# Fitting a helical minibinder to a cyanobacterial acetyltransferase

This site asks a binder to cover a patch of tryptophan, methionine, leucine and proline while also accommodating the charged side chains, hydroxyls and exposed backbone around it. Burying nonpolar surface is generally favorable, but a polar group that loses its water needs a new partner. The target was a ribosomal protein N-acetylase from Cyanobacteriota, and the binder was a 72-residue miniprotein that met it mainly through two helices.

Target sequence: MKLDVRDGFYLSSIRKNDRAAYLDHLNDKSISDTIPLMPYPYTESMADWWIQRRIDFLNRNQLEISFALRNSKGYLIGSMGVDDLSLGETHRAEVGYWLAPAYRGQGLITDALGVFIQYAFNYLELTRLTAHTLDFNQASARVLEKNKFTLEGCLRQHTKTRNGLFDVLAWGLLNSD

Starting binder sequence: SAQERFDNLMRYHRKQMKEVKLEGQEEEDDEQMVRILLEHFDEEELEALLSNARSPRSRRLLEAALERARRR

In silico complex, binder last:
């Protein structure tokens, strides 16, 4: 599946040959330090397990829940998807995303999230999306605000990274918003 | 410490299993966790972790990883 974003950037299905890109990006601390519980180093077996689990979910359920964000040459430069989706039981899911530093500062992840939100409401038939941001991650908070997420709370010392315990901001978006 | 790194890996692994639920994948998930343990810990660290293992699952995973480490 392919969802166009802008200027040749697009969201598409995760592939086994994306392994090398995941290893490169998730060992970049500017990315991994923003992901709760992310182990370091990020290893081949971790990438393989994560990729295969998403491929298996798609094949079993015929439901695309995780996308690679790609540049015009098809290289994986980011990730976007939903978690906590239980088939037939949930109206909501948690969105997560990251973008390689070289592509930041141009509104790309904001636009990609906007495209993904329409997919989640229309194809996944969700009525509510949630998101969590580490308190120091102002860029991610801004992305959510631009996509009309409402700040719903602050969860004090909610998560752990390599650098310690951090507060987490909780965000929500309704399809009716 | 090795124990702190192990505890974090086990939490990460559990979180990933909950985020995308696939029934009937327990053996495959355990096999991948064993490979991850071998990428993060040497034989001496695995022995120490096994001596402190508190759950049957942790013990099983560490025993499998240690067996493979000793064959290298």
């Amino acid at each position: 599946m392919k969802l166009d974003v802008r200027d040749g950037f697009y969201l598409s299905s995760i592939r086994k040959n994306d392994r090398a890109a995941y290893l490169d990006h998730l060992n970049d601390k500017s990315i991994s330090d923003t992901i709760p519980l992310m182990p370091y180093p990020y290893t081949e077996s971790m990438a393989d397990w994560w990729i295969q689990r998403r491929i298996d979910f798609l094949n079993r359920n015929q439901l695309e829940i995780s996308f690679a964000l790609r540049n015009s040459k098809g290289y994986l430069i980011g990730s976007m998807g939903v978690d906590d989706l239980s088939l037939g039981e949930t109206h909501r899911a948690e969105v997560g995303y990251w973008l390689a530093p070289a592509y930041r500062g141009q509104g790309l992840i904001t636009d990609a999230l906007g495209v993904f939100i329409q997919y989640a409401f229309n194809y996944l038939e969700l009525t509510r999306l949630t998101a969590h941001t580490l308190d120091f991650n102002q860029a991610s908070a801004r992305v959510l605000e631009k996509n009309k997420f409402t700040l719903e709370g602050c969860l004090r010392q909610h998560t752990k990274t390599r650098n310690g315990l951090f507060d987490v901001l909780a965000w929500g978006l309704l399809n009716s918003d | 410490s090795a124990q702190e790194r192990f505890d974090n890996l086990m939490r990460y692994h559990r979180k990933q299993m909950k985020e995308v639920k696939l029934e009937g994948q327990e053996e495959e998930d355990d096999e991948q966790m064993v490979r991850i343990l071998l990428e993060h810990f040497d034989e001496e660290e695995l022995e120490a972790l096994l001596s402190n293992a508190r759950s049957p699952r942790s013990r099983r995973l560490l025993e499998a990883a240690l067996e493979r480490a000793r064959r290298r």

All structures, and all verdicts on what a mutation did to binding, were computed rather than measured. Each variant was made from the best design so far, called the baseline, and compared with it.

## V20M

Binder V20, in helix 1, rested against target R53, F57 and I65, and its backbone hydrogen-bonded to R53. With methionine here, predicted affinity was higher, and V20M entered the baseline.

M20 lay against target W49, W50, R53 and R54. Its longer, flexible side chain probably helped by reaching the tryptophan pair while still covering the nonpolar stems of the arginines. Elsewhere, binder Y12 gained contact with target L37, and binder K21 with target D84. The improvement came even though target R54 lost a hydrogen bond with binder Q16 and a salt bridge with binder E19.

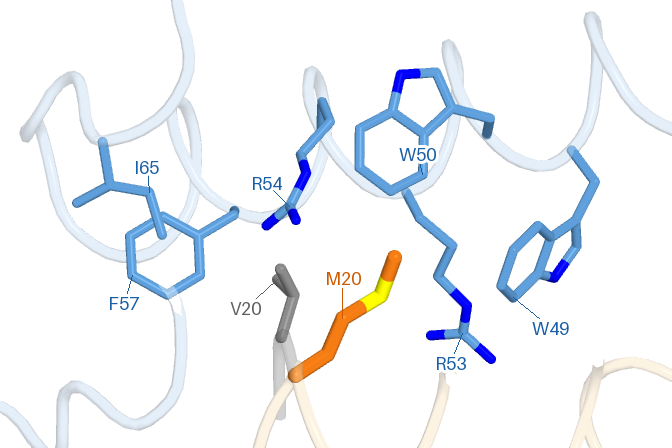
V20M is shown with the old side chain in gray, the new one in orange, and target W49, W50, R53, R54, F57 and I65 in blue. Throughout, dashed lines are the polar contacts of just the one model drawn; the text goes by what most predictions agree on, which may be fewer bonds.

## Q16I

One turn back along helix 1, binder Q16 packed against target W49. Replacing it with isoleucine raised predicted affinity, so Q16I was carried forward with V20M.

I16 touched both target W49 and W50, although binder M17 lost its packing on W49. A glutamine amide is costly to bury without good hydrogen bonds, and a compact hydrocarbon likely made a better partner for the two indole rings.

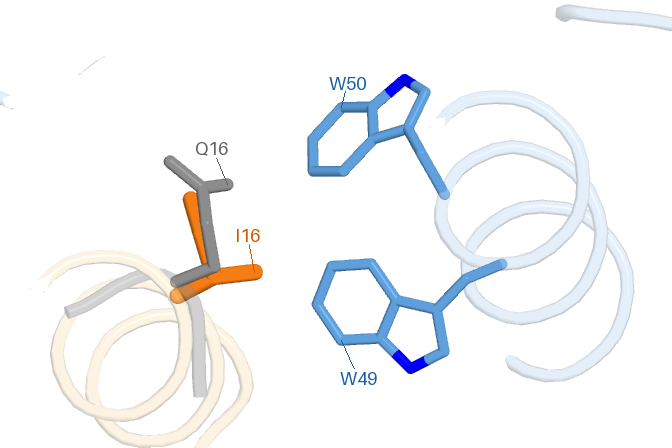
Q16I is shown beside target W49 and W50.

## Y12W

Binder Y12, another turn back, lay on the target loop at L37, M38 and P39. The tryptophan variant had higher predicted affinity, and the baseline became V20M/Q16I/Y12W.

W12 kept target L37 and P39, gave up M38, and reached M46 and W49 on the target helix. Binder R11 also picked up target L37. The larger ring system seems to have bridged the loop and helix, extending the nonpolar patch formed by binder I16 and M20.

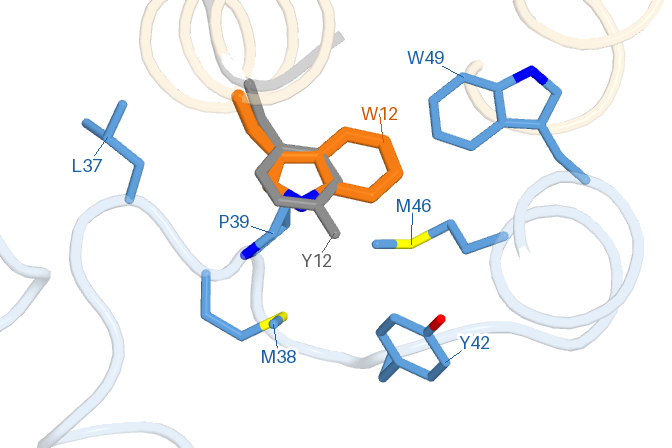
Y12W is shown with target L37, M38, P39, Y42, M46 and W49.

## I16G

This mutation replaced binder I16, which covered target W49 and W50, with glycine. Predicted affinity was far lower, and the baseline kept its isoleucine.

G16 only grazed target W49, W50 and R53. Removing the side chain presumably left a gap over the tryptophans, and glycine also tends to destabilize helices. A new salt bridge between binder K15 and target D83 did not make up the difference.

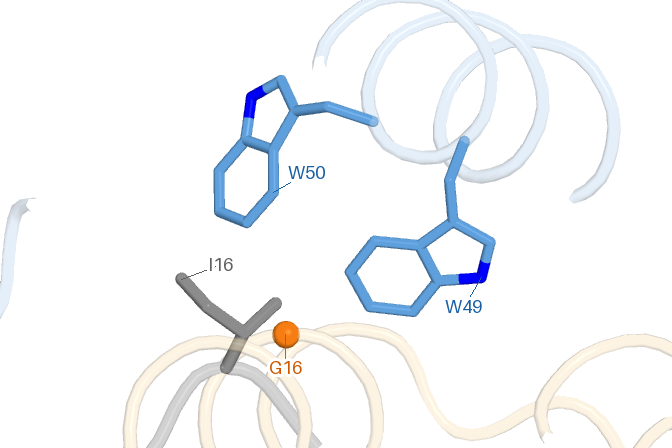
I16G is shown next to target W49 and W50.

## I16Y

The same isoleucine, seated on target W49 and W50, was changed to tyrosine. This lowered predicted affinity, so the mutation was not kept.

Y16 hydrogen-bonded to the backbone of target P36 but no longer packed on either tryptophan, and binder M20 lost target W50. The long, flat side chain apparently pointed toward the loop, trading well-fitted nonpolar contact for a hydrogen bond.

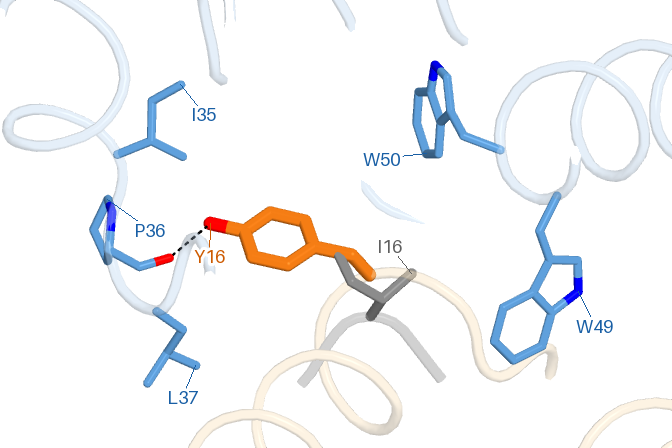
I16Y is shown among target I35, P36, L37, W49 and W50.

## R35F

Binder R35, in helix 2, made only glancing contact with target S45. Phenylalanine in its place gave much lower predicted affinity and was discarded.

F35 was just as marginal against target S45, so the local contacts did not explain the drop. Farther away, binder N8 lost its hydrogen bond to the target L37 backbone. Arginine may have mattered indirectly, through the binder's charge or helix stability.

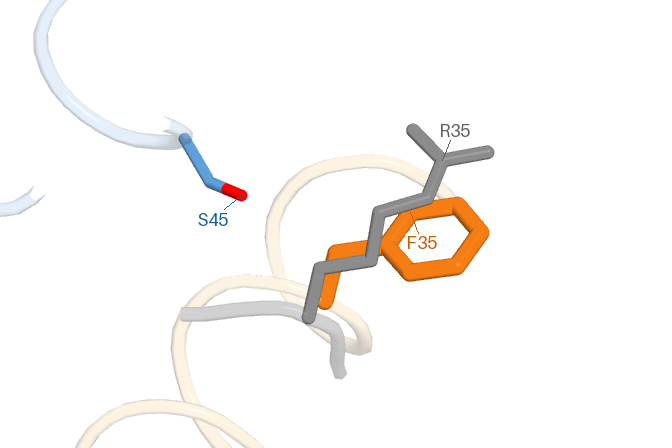
R35F is shown near target S45.

## M17H

In the baseline, binder M17 in helix 1 just brushed target W49 and R53. Predicted affinity fell sharply when it became histidine, and methionine stayed.

H17 brushed the same residues, leaving no clear local cause. Binder M20 lost target W50, and the backbone hydrogen bond between binder E19 and target D84 disappeared. One possibility is that the polar ring disturbed how this end of the helix sat.

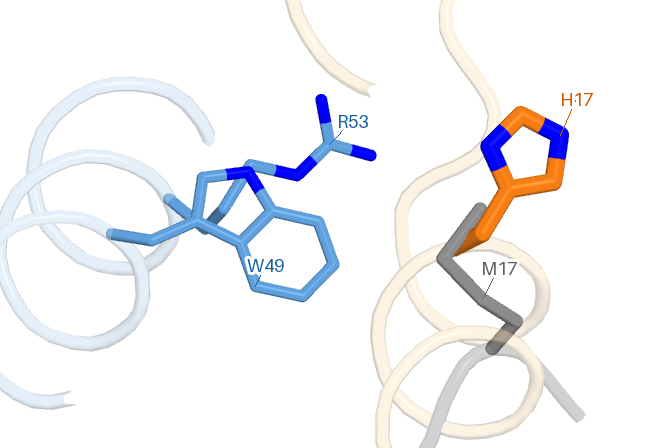
M17H is shown with target W49 and R53.

## M20L

Binder M20, which by this stage contacted target W50, R53, R54 and D84, was replaced with leucine. Predicted affinity was about the same, and the baseline retained methionine.

L20 packed against target R53, R54 and F57, while binder E19 regained its salt bridge with R54. The position seemed to accept either aliphatic side chain, with one set of contacts offsetting another. Binder W12 also lost target L37 here, which suggests that this loss alone was not what hurt other variants.

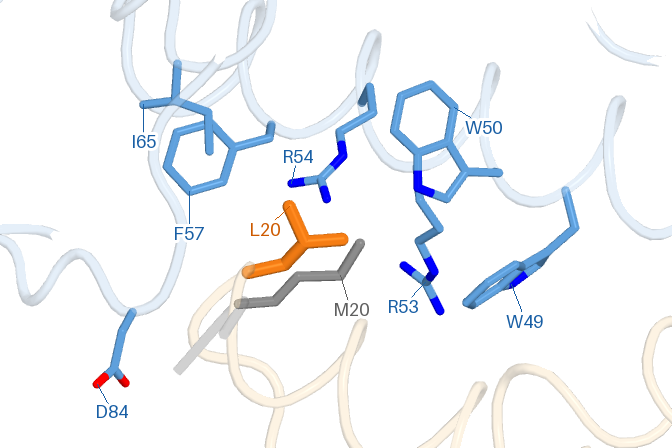
M20L is shown with target W49, W50, R53, R54, F57, I65 and D84.

## N8I

Binder N8, early in helix 1, touched target L37 and hydrogen-bonded to its backbone. The isoleucine variant came out far lower in predicted affinity and was dropped.

I8 contacted target P39 instead. A hydrocarbon side chain cannot satisfy a backbone polar group, so the mutation probably removed a tether to the loop. Farther along the helix, binder E19 lost its backbone hydrogen bond to target D84, and binder M20 lost its packing there.

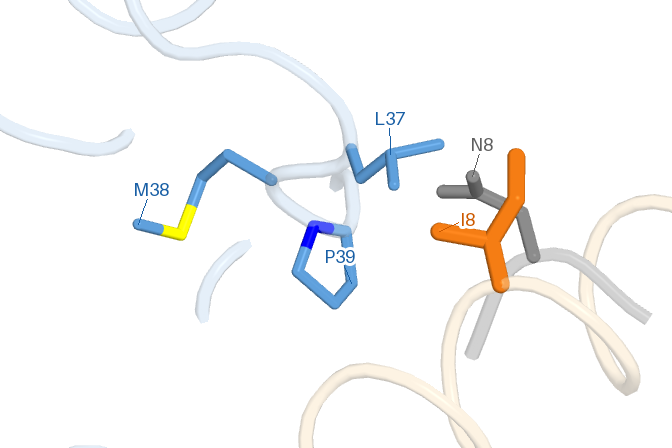
N8I is shown beside target L37, M38 and P39.

## L22E

Binder L22, in the loop after helix 1, had only slight contact with target R53. Glutamate here made predicted affinity much lower, leaving the baseline unchanged.

E22 packed against target R60 and formed a salt bridge with it, but binder N8 and W12 lost packing on target L37, and binder M20 lost target W50. Exposed salt bridges often contribute little because water already solvates both charges well. This one may have come at the expense of the helix 1 fit.

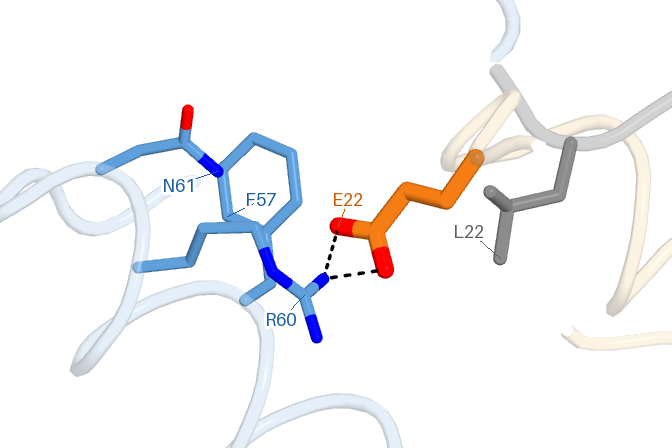
L22E is shown with target F57, R60 and N61, with the old binder laid onto the new pose.

## H40F

Binder H40, in helix 2, lay against target P41, T43 and M46 and hydrogen-bonded to the P41 backbone. Predicted affinity was lower with phenylalanine, so histidine remained.

F40 packed on target Y40, P41 and M46, but it had no ring nitrogen to make the hydrogen bond. Aromatic packing apparently could not replace that directional interaction, although binder M20 also lost contact with target W50 and D84.

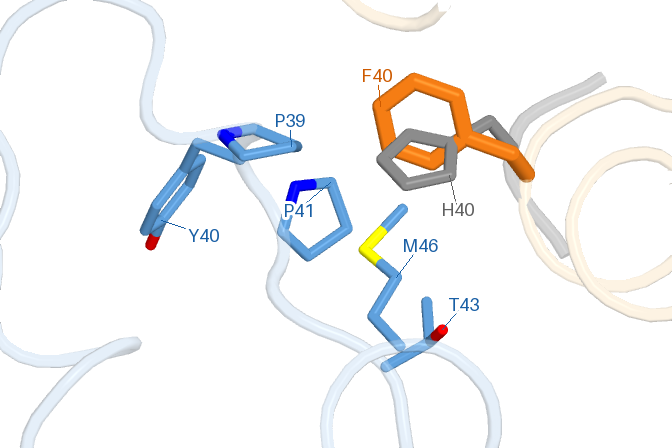
H40F is shown with target P39, Y40, P41, T43 and M46.

## I16F

Phenylalanine was substituted for binder I16, the side chain resting on target W49 and W50. The result was far lower predicted affinity, and the variant was set aside.

F16 merely skimmed target I35, P36, L37 and W50. Like tyrosine, it failed to reproduce the packing on the tryptophans, and it lacked the hydroxyl that may have softened the loss in I16Y. Together with the glutamine and glycine results, this suggested that position 16 needed a compact shape as well as hydrophobicity.

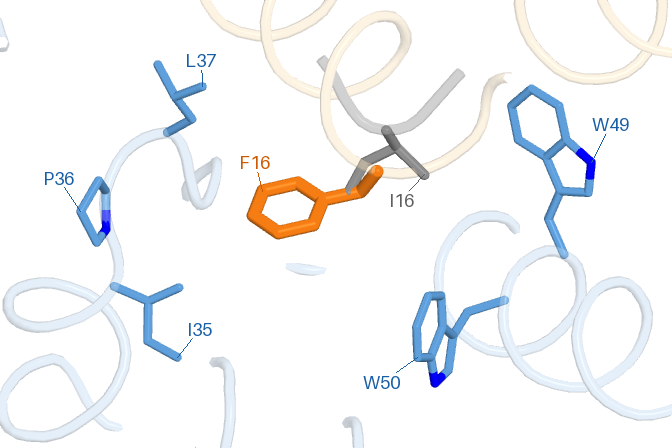
I16F is shown among target I35, P36, L37, W49 and W50.

## R35H

Binder R35, at the fringe of the interface near target S45, was changed to histidine. Predicted affinity dropped steeply, and arginine was retained.

H35 hardly touched target S45, so direct contacts again offered no explanation. Both substitutions at this position replaced a flexible cation with a largely neutral ring, and both lost the hydrogen bond from binder N8 to target L37. That pattern was consistent with an indirect role for arginine but did not establish one.

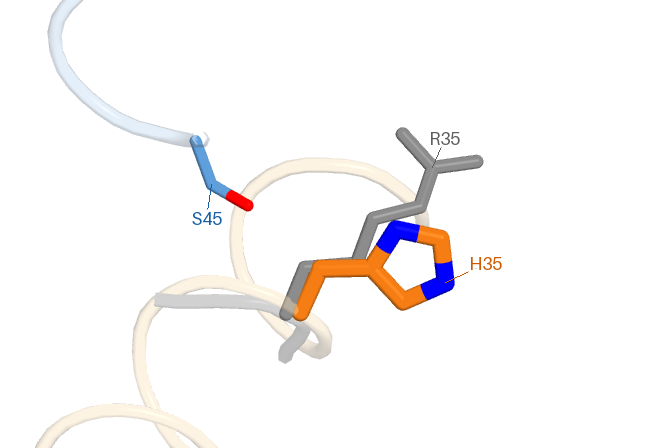
R35H is shown near target S45.

## E39Q

Binder E39, in helix 2, packed on and hydrogen-bonded to target T43 and S45, including the S45 backbone. It also sat near the like charge of target E44. With glutamine, its neutral counterpart, predicted affinity was much lower, and the baseline stood.

Q39 kept the hydrogen bonds but lost packing on target S45, and binder R11 lost target L37. These changes were small for so large an effect, which points to the charge. The site lay at the start of a target helix, where backbone NH groups and the helix dipole favor an anion. That benefit probably outweighed any repulsion from target E44.

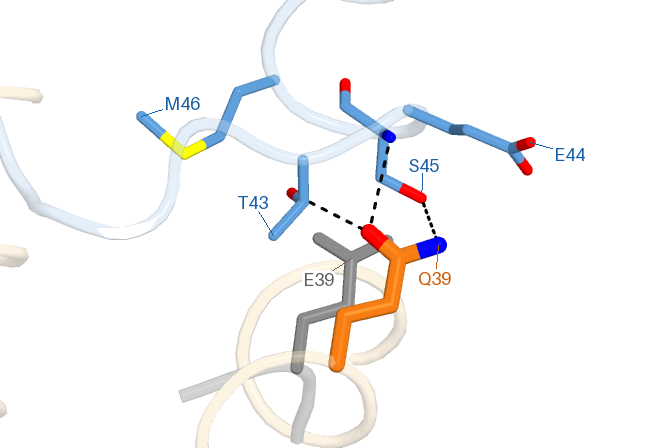
E39Q is shown with target T43, E44, S45 and M46.

## N8V

Valine replaced binder N8, whose amide hydrogen-bonded to the backbone of target L37. Predicted affinity was far below the baseline's, so asparagine stayed.

Like isoleucine, V8 touched target P39 and could not make the hydrogen bond. Binder W12 and K15 both lost target L37 as well. Similar results from two sizes of branched hydrocarbon implicated the missing amide more than bulk.

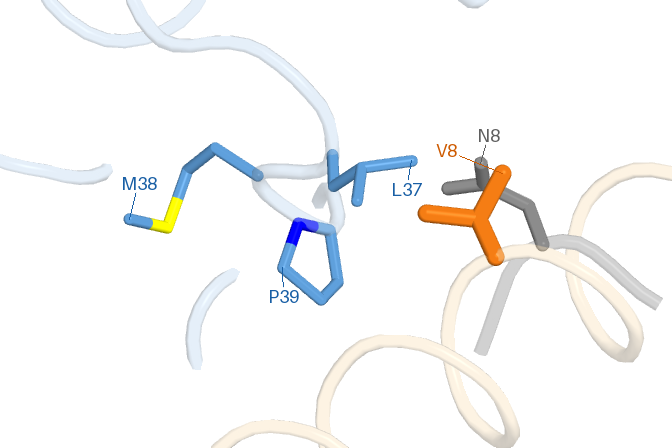
N8V is shown beside target L37, M38 and P39.

## E39R

This mutation reversed the charge of binder E39, which hydrogen-bonded to target T43 and S45 close to E44. It lowered predicted affinity greatly and was not adopted.

The variant could not be placed reliably on the target, so no new contacts could be assigned. Although arginine might have paired with target E44, it was probably a poor match for a helix end that called for a negatively charged hydrogen-bond acceptor.

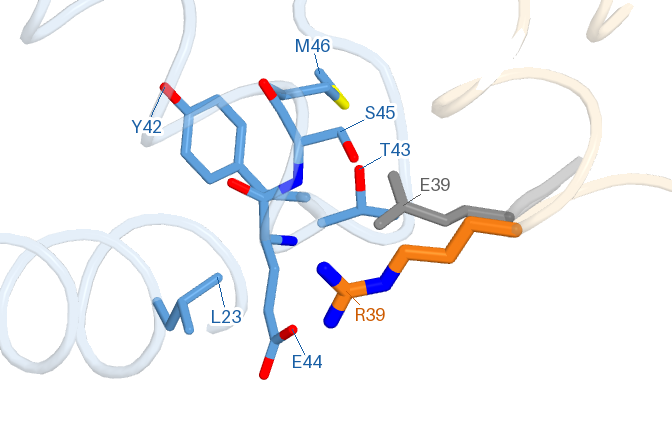
E39R is shown with target L23, Y42, T43, E44, S45 and M46, with the variant laid onto the earlier design's pose.

## E39F

Binder E39, the partner of target T43 and S45, was changed to phenylalanine. Here too predicted affinity was far lower, and glutamate was kept.

Modelling gave no trustworthy arrangement of the complex. On chemical grounds, a phenyl ring would supply neither the charge nor the hydrogen bonds, and it could cut the target's polar groups off from water.

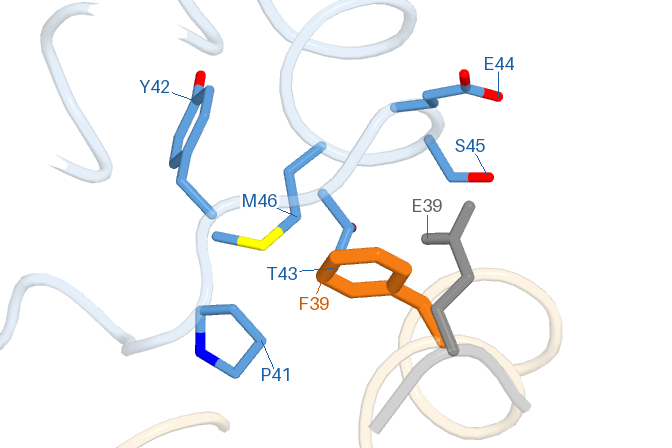
E39F is shown with target P41, Y42, T43, E44, S45 and M46, with the variant laid onto the earlier design's pose.

## The resulting design: V20M/Q16I/Y12W

The best design overall carried V20M/Q16I/Y12W, all on one face of helix 1, and its predicted affinity was far higher than that of the starting binder. Its interface was modelled with confidence.

Final binder sequence: SAQERFDNLMRWHRKIMKEMKLEGQEEEDDEQMVRILLEHFDEEELEALLSNARSPRSRRLLEAALERARRR

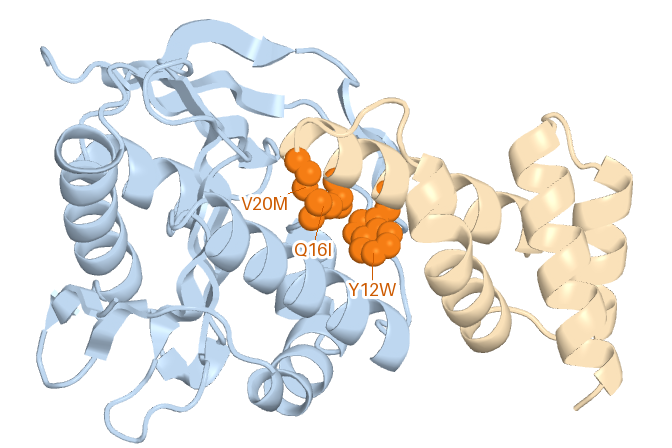
The whole final complex is shown with the target in pale blue, the binder in pale orange, and the V20M/Q16I/Y12W side chains as orange spheres.

## What this target wants from a binder

The predictions favored a nonpolar ridge on helix 1, fitted around target W49 and W50. At binder position 12, that meant a tryptophan broad enough to span the target's loop and helix. Position 16 did best with compact isoleucine, while position 20 accepted methionine or leucine against target R53 and R54.

Around that ridge, they favored specific polar partners: binder N8 for the target L37 backbone, binder H40 for the target P41 backbone, and a negatively charged binder E39 for target T43 and S45. Binder D29 also bonded to target W49 and R53, and binder I36 covered target S45 and M46, but neither position was varied.

The predictions argued against glycine or aromatic rings at binder position 16, hydrophobic replacements at 8, 39 and 40, and neutralizing or reversing the charge at 39. They also favored keeping binder M17, L22 and R35, where the substitutions tried were costly even though the original residues made little contact with the target.